Interface replacements in a nanobody designed against an REase AHJR-like protein

The starting design was a 124-residue nanobody (VHH), modelled against a helix and nearby loops of an REase AHJR-like domain-containing protein from candidate division MSBL1. All structures and outcomes were computed, and none was confirmed by experiment. Residues are numbered sequentially along each chain, not by an antibody scheme.

Target sequence: MSKKARSGHSQSRHDRKVREIARKYELKGYDVKADDVPDFSDPGSIHGKVPDVIAEKNGHTTVVEVETEDSVGTKRDKKQRREFKRWTGRKNTRHFKREVI

Starting design: DVQLVESGGGLVHPGGSLRLSCAASGRTLDNYGIGWFRQAPGKDREFVAAIEWISGITYYADSVQGRFTISRDNDKNSVYLQMNSLKPEDTAVYYCAARELPTDKNSPPGPLYWGRGTQVTVSS

Backbone model:
Amino acid sequence: MSKKARSGHSQSRHDRKVREIARKYELKGYDVKADDVPDFSDPGSIHGKVPDVIAEKNGHTTVVEVETEDSVGTKRDKKQRREFKRWTGRKNTRHFKREVI
Amino acid sequence: DVQLVESGGGLVHPGGSLRLSCAASGRTLDNYGIGWFRQAPGKDREFVAAIEWISGITYYADSVQGRFTISRDNDKNSVYLQMNSLKPEDTAVYYCAARELPTDKNSPPGPLYWGRGTQVTVSS
């Protein structure tokens, strides 16, 4: 439902940004997974939610979520942020980042 | 194997410009990302800029966005970093780096290949 709430334009902007973030981490030397991006392996679920990007390097894990303005503050957005923050907060080697476009 | 040779480093005053070059050999670059990292004394090596060879898409660290420009020359198998408005904090050894990018979800990216580095010093 939340994925279908975005306009086609917002979905395209979201997908392009996810790919750009994933590629940037990969070029920085991270091992990267990205949700529904052709050139990347899909990430697993974290507390039942699939992150846009997971990047790992030297034992550190960064979870990145990309949100468009028309989906910010939705129930889905809030639940995802809470679950990813909870997971990353359990270890000092885990990091959560959120990009609003 | 990919071999990378940097050139163009030197000493420049603040506000000046330099152009770094990186010549690649050993393999075609079709599915490679190529770019630059830098390492200042006592600091970790950090990403500066990169370009995807085929698509031409560029990436920059926030600290250099708007001042540095990465480009490629397909005929010379080379990548360039034009560095403008240089600051003392840009002083570092600059390394060319290359990585084969996956063509599908089941292929991991290749290893990072590194050049030997070229010194850039920005000082009065």
């Amino acid at each position: 439902m939340s994925k279908k709430a975005r306009s086609g334009h917002s979905q395209s902007r979201h997908d392009r940004k996810v790919r750009e973030i994933a590629r940037k981490y990969e070029l920085k030397g991270y091992d990267v997974k990205a949700d529904d991006v052709p050139d990347f392996s899909d990430p697993g679920s974290i507390h039942g939610k699939v992150p846009d990007v997971i990047a790992e390097k030297n034992g550190h894990t960064t979870v990145v979520e990309v949100e468009t303005e028309d989906s910010v503050g939705t129930k889905r957005d809030k639940k995802q942020r809470r679950e990813f923050k909870r997971w990353t907060g359990r270890k000092n080697t885990r990091h959560f980042k959120r990009e609003v476009i | 194997d990919v071999q990378l040779v940097e050139s163009g480093g030197g000493l420049v005053h603040p506000g000046g410009s330099l152009r770094l070059s990186c010549a690649a050999s050993g393999r075609t670059l079709d599915n490679y990302g190529i770019g630059w990292f830098r390492q200042a004394p006592g600091k970790d090596r950090e990403f500066v800029a990169a370009i995807e060879w085929i698509s031409g898409i560029t990436y920059y660290a926030d600290s250099v966005q708007g001042r540095f420009t990465i480009s490629r020359d397909n005929d010379k198998n080379s990548v360039y970093l034009q560095m403008n408005s240089l600051k003392p904090e840009d002083t570092a050894v600059y390394y060319c780096a290359a990585r084969e990018l996956p063509t599908d979800k089941n292929s991991p990216p290749g290893p990072l290949y590194w050049g030997r580095g070229t010194q850039v010093t920005v000082s009065s």

Binder F37, F47 and A50 together covered target L27 and K28 at the end of the helix. In CDR2, Y59 lay along that helix and E52 formed salt bridges with target R19 and R23. In CDR3, L101 rested on target R23, while R99, P102 and P109 met target E26. Binder K105 reached the target loop spanning V37 to D42. This design served as the initial running best.

In trial 1, swapping R99->L into the running best was predicted to impair binding severely. The CDR3 arginine had hydrogen-bonded to the backbone of target E26, and the variant could not be placed reliably on the target. Leucine is shorter and its side chain cannot donate a hydrogen bond, so the replacement probably removed a polar anchor.

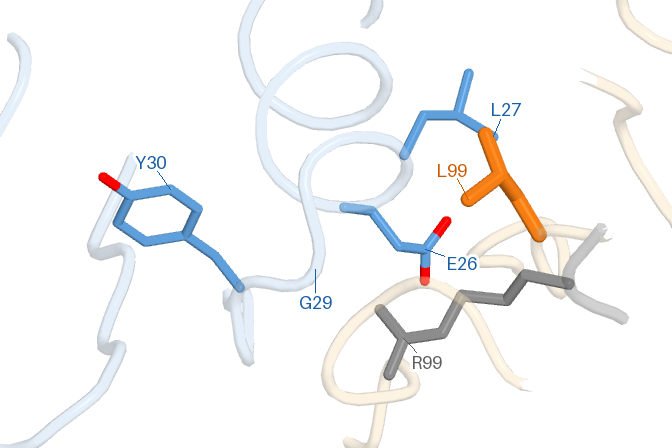
R99->L is laid onto the earlier pose, with the old side chain in gray, the new one in orange, and target E26, L27, G29 and Y30 in blue. The close-ups each come from a single predicted structure, whose polar contacts are dashed; the text goes by what most predictions agree on, which may be fewer bonds.

In trial 2, L112->F came out far ahead of the running best in the prediction and was carried forward. Leucine at this CDR3 position had only grazed target G29, whereas phenylalanine packed against it. Glycine leaves its backbone exposed, and a flat ring may have covered that surface better in this design.

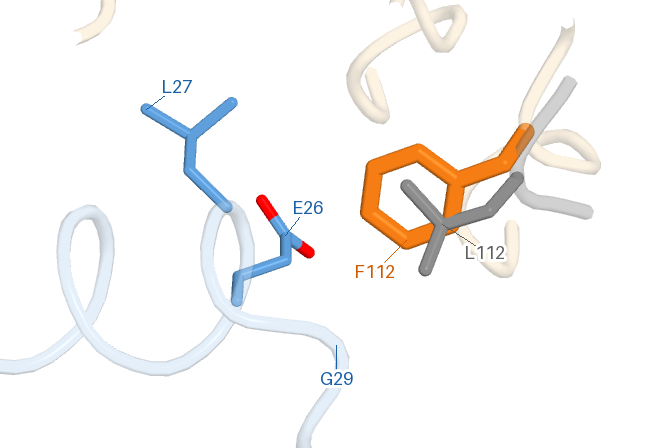
L112->F is shown with target E26, L27 and G29.

With the running best as the baseline, Y59->W, T103->W and F112->Q in trial 3 sharply lowered predicted affinity. Binder Y59 had lain against target E20, R23, K24 and L27, binder T103 had brushed target D39, and binder F112 had covered target G29. No dependable pose emerged. Tryptophan may have been too bulky for the site on the helix, but the effects of the replacements could not be separated.

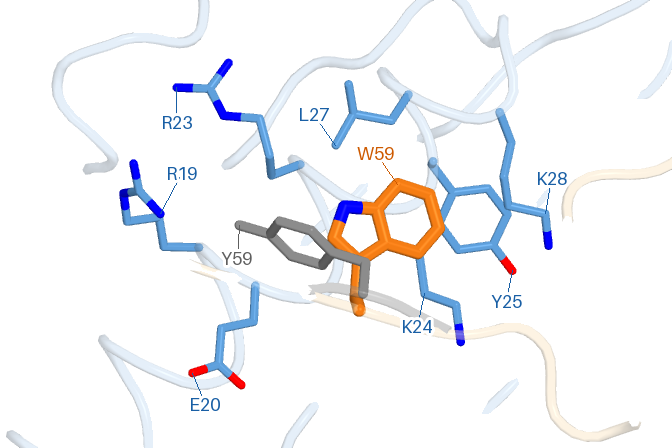
Y59->W is superimposed on the earlier pose near target E20, R23, K24 and L27.

Introduced in trial 4, N106->D did not alter predicted binding and was not kept. Neither residue held a steady contact with the target, which probably explains why this CDR3 position tolerated a negative charge.

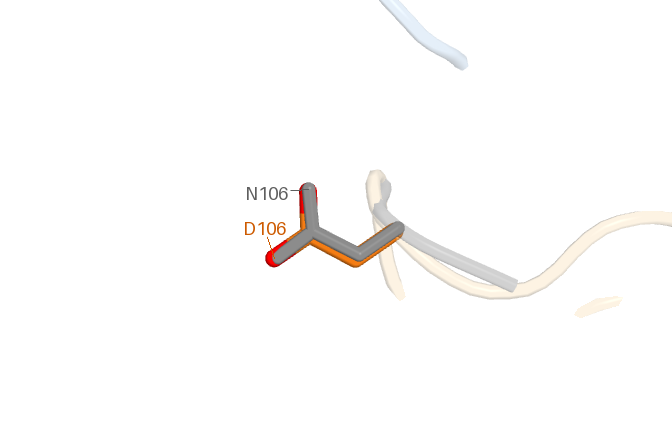
N106->D is shown with no target residue close enough to draw.

Trial 5 combined G33->N, E52->D and L101->I, and the variant was predicted to fall far behind the running best. Binder G33, in CDR1, had lightly touched target L27. Binder E52 had paired with target R19 and R23, and binder L101 had also leaned on the latter. The variant had no well-defined placement. A shorter acid might miss the arginines, and asparagine or isoleucine might crowd the helix, but no single cause was isolated.

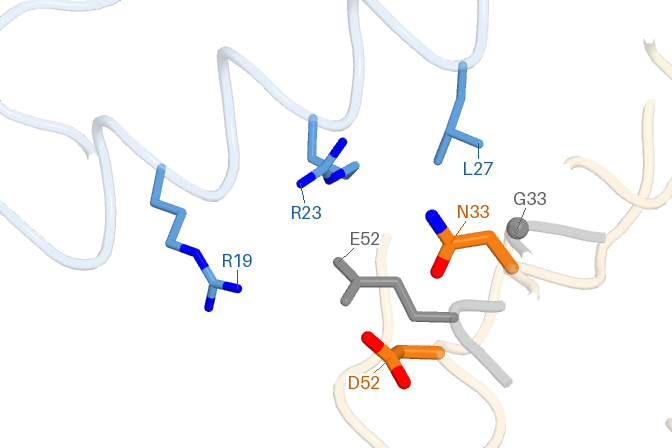
E52->D and G33->N are shown with target R19, R23 and L27.

Relative to the running best, E100->R, P102->L and D104->S in trial 6 raised predicted affinity, and all were carried forward. Binder P102 had simply rested on target E26, whereas L102 packed against target E26 and F40 and hydrogen-bonded through its own backbone to target R23 and E26. Binder R100 gained a marginal contact with target E26, and position 104 stayed at the fringe of target P38 and D39.

Nearby, binder R99 added a salt bridge to target D31 and a hydrogen bond to the backbone of target Y30, and binder L101 reached target E26. Binder E52 lost its salt bridge to target R23, and binder K105 lost backbone hydrogen bonds to target P38 and S41. Removing proline frees a backbone NH, and removing acids may have eased repulsion from target E26 and D39, although the gain could be assigned only to the set.

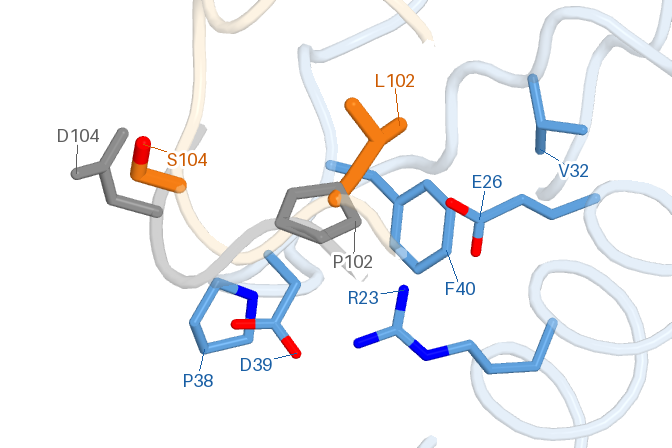
P102->L and D104->S are shown with target R23, E26, P38, D39 and F40.

Placed in the new running best, L102->A in trial 7 left predicted binding about the same and was not adopted. Alanine kept the backbone hydrogen bonds to target R23 and E26 but gave up the packing on target E26 and F40. Binder R99 also lost its links to target Y30 and D31. The backbone at position 102 therefore seemed to matter more than side-chain bulk.

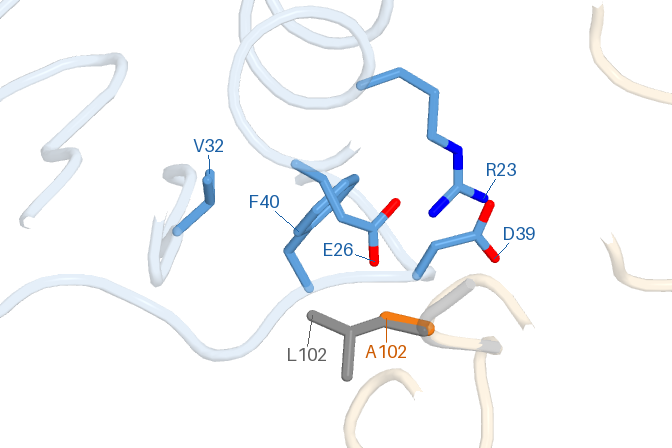
L102->A is shown with target R23, E26, V32, D39 and F40.

In trial 8, G33->D, N106->S and F112->R finished far behind the running best in the calculation. Binder G33 had been close to target L27, the backbone of binder N106 had by now bonded to target S41, and binder F112 had covered target G29. The variant found no convincing pose. A charge beside hydrophobic target L27, or an arginine near target K28, could have been unfavorable, but neither was tried alone.

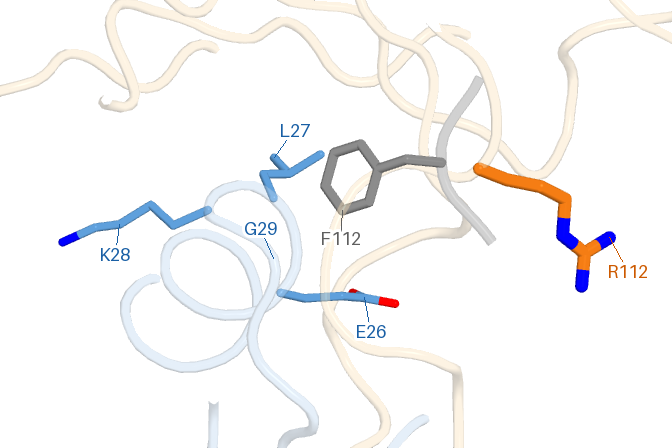
F112->R is laid onto the earlier pose beside target E26, L27, K28 and G29.

Against the running best, G33->A, R99->K and L102->R in trial 9 lowered computed affinity. Binder A33 remained in slight contact with target L27. Binder R102 kept the leucine's contacts and added hydrogen bonds to target S41 and the backbone of target D39. Binder K99, however, merely rested on target E26, without the arginine's bonds to target E26, Y30 and D31. Lysine lacks arginine's broad array of hydrogen-bond donors, making it a plausible cause in line with trial 1, though not a proven one.

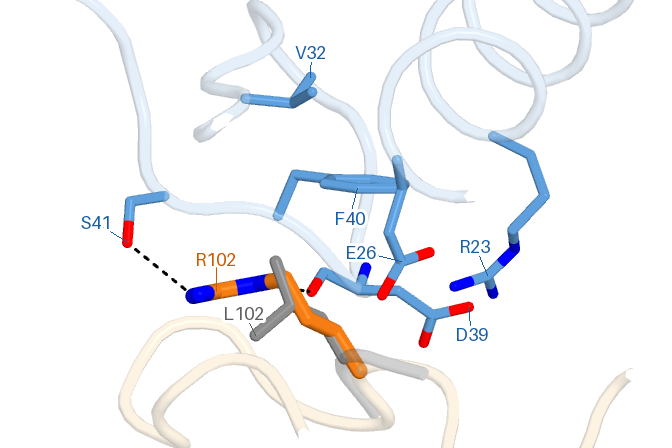
L102->R is shown with target R23, E26, D39, F40 and S41.

Swapping in T103->I in trial 10 made no appreciable difference to modelled binding, and threonine stayed. Both side chains only skimmed target D39, suggesting that the threonine hydroxyl contributed little at this edge of CDR3.

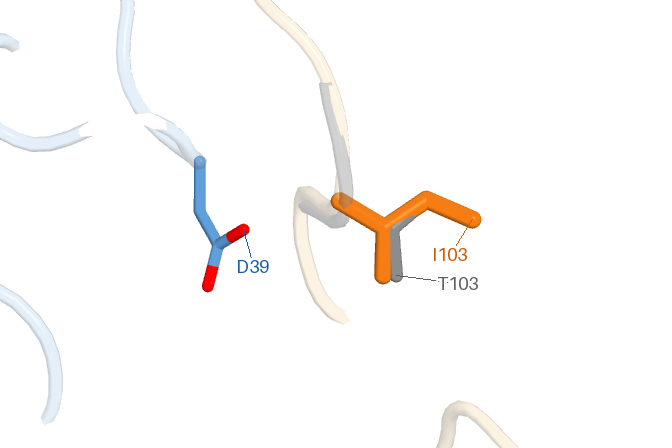
T103->I is shown beside target D39.

In trial 11, R100->Y was predicted to come out level with the running best and was not retained. Either residue made only a glancing contact with target E26, although binder R99 gained packing there. A positive charge at binder position 100 thus appeared unnecessary.

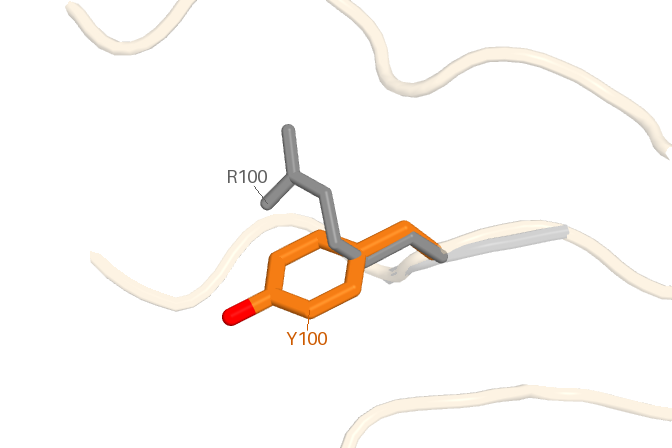
R100->Y is shown without target residues, none being near enough to draw.

Compared with the running best, L101->W, P109->K and F112->I in trial 12 reduced predicted affinity. Binder W101 kept contact with target R23 and L27 but not E26. Binder position 109 exchanged packing on target D31 for a salt bridge to target E26, and binder I112 made no steady contact. The pose shifted, bringing binder I57 onto target R16 and E20, while binder F37 and F47 left target K28 and binder A50 left target L27. The new contacts apparently did not make up for the looser hold on the end of the helix.

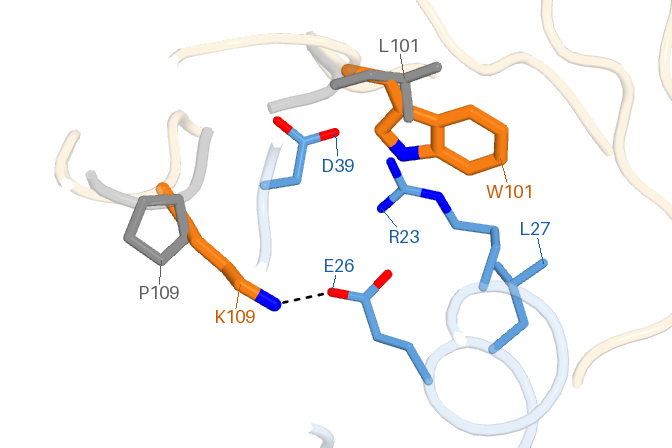
L101->W and P109->K are shown with target R23, E26, L27 and D39, with the old binder laid onto the new pose.

Introduced alone in trial 13, L101->G greatly weakened predicted binding. The leucine had packed against target R23, E26 and L27, and without it the nanobody had no reliable placement. Glycine removes that nonpolar surface and makes the loop more flexible, and either effect could have unsettled CDR3.

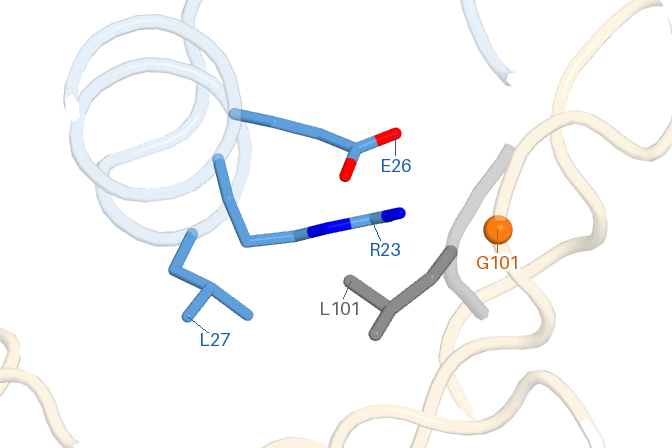
L101->G is shown with target R23, E26 and L27.

In trial 14, the reversion F112->L was computed to be on a par with the running best, and phenylalanine remained. Leucine again only grazed target G29, but binder R99 now packed there. Given the large gain in trial 2, the value of the ring seemed to depend on the rest of CDR3. The loop as altered in trial 6 may have compensated, though the contacts did not settle this.

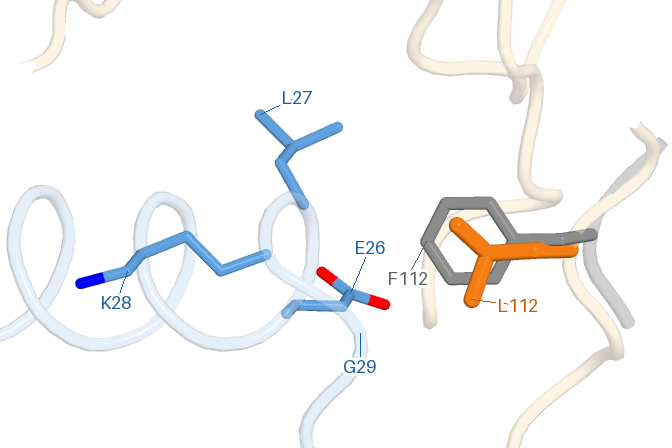
F112->L is shown with target E26, L27, K28 and G29.

In trial 15, S104->I held predicted affinity at the baseline of the running best and was not carried forward. Serine had brushed target P38 and D39, and isoleucine brushed only the latter, while binder N106 gained a hydrogen bond to target S41. Position 104 probably lay too far out for a hydrophobic side chain to be usefully buried.

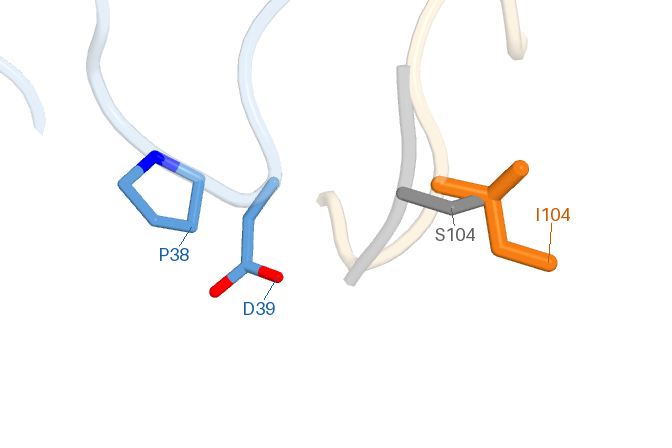
S104->I is shown with target P38 and D39.

Swapped into the running best in trial 16, T103->H left predicted binding essentially unchanged and was set aside. Histidine, like threonine and isoleucine, scarcely reached target D39, consistent with a peripheral position.

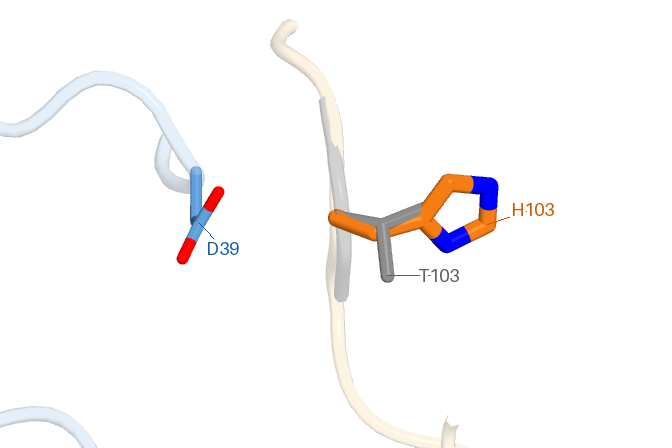
T103->H is shown next to target D39.

In trial 17, Y59->R was predicted to trail the running best by a wide margin. The CDR2 tyrosine had spanned target E20, R23, K24 and L27, and the variant yielded no trustworthy pose. A ring can lie on leucine and on the nonpolar stems of charged residues. Arginine probably fitted that surface less well and brought a positive charge close to target R23 and K24.

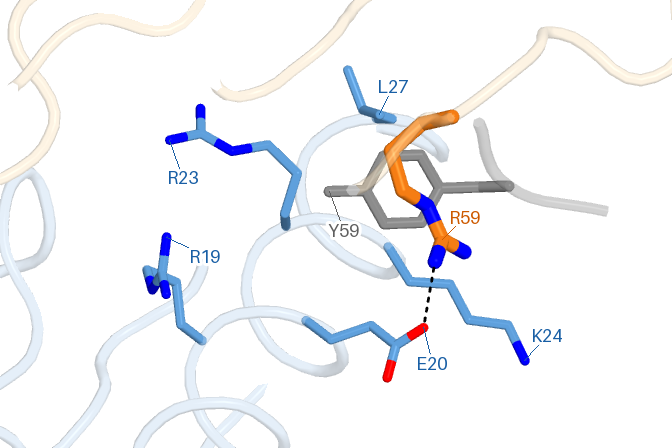
Y59->R is shown with target R19, E20, R23, K24 and L27.

With the running best as the reference, Y59->F in trial 18 kept predicted affinity at baseline and was not adopted. Phenylalanine preserved the packing on target E20, R23, K24 and L27, and binder E52 regained its salt bridge to target R23. The ring appeared to do the work, with the hydroxyl dispensable.

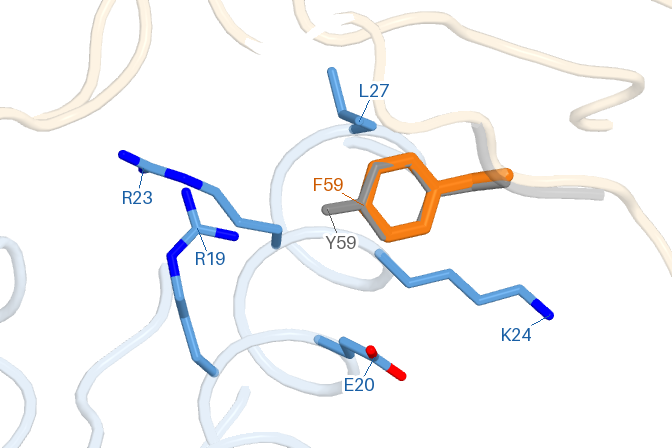
Y59->F is shown with target R19, E20, R23, K24 and L27.

The best design overall came from trial 6 and carried E100->R, P102->L, D104->S and L112->F. It was predicted to bind far better than the starting design, and its interface was modelled with confidence.

Final design: DVQLVESGGGLVHPGGSLRLSCAASGRTLDNYGIGWFRQAPGKDREFVAAIEWISGITYYADSVQGRFTISRDNDKNSVYLQMNSLKPEDTAVYYCAARRLLTSKNSPPGPFYWGRGTQVTVSS

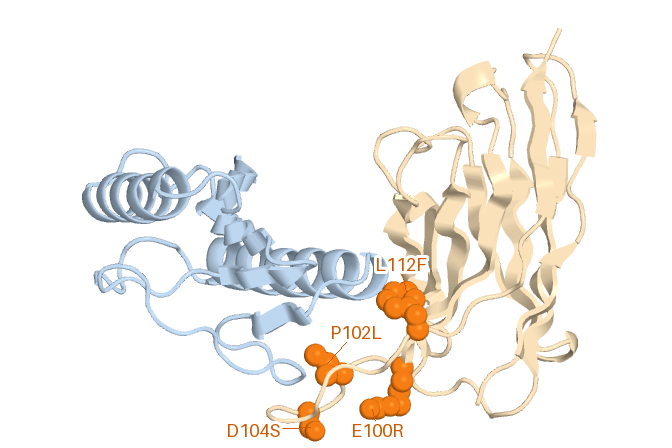
The whole final complex is shown with the target in pale blue, the binder in pale orange, and the side chains that differ from the start as orange spheres.

The predictions favored a binder that covered the target helix around R23 and L27 with nonpolar side chains and hydrogen-bonded to the backbone at its end. The clearest preferences on the binder were for tyrosine or phenylalanine at 59, arginine at 99 and leucine at 101. Position 102 accepted leucine or alanine, both with a backbone free to hydrogen-bond. Phenylalanine at 112 helped greatly in the starting loop, although leucine matched it later. Binder F37, F47, A50, E52 and K105 supplied further packing and salt bridges but were never varied alone, while positions 100, 103, 104 and 106 tolerated the single replacements tried.

The predictions argued against losing the hydrogen-bond donors at binder position 99, stripping the side chain from 101, or exchanging the ring at 59 for arginine. Larger residues at 33, a shorter acid at 52, tryptophan at 59 or 101 and polar residues at 112 appeared only in unfavorable combinations, so the case for avoiding each was less certain.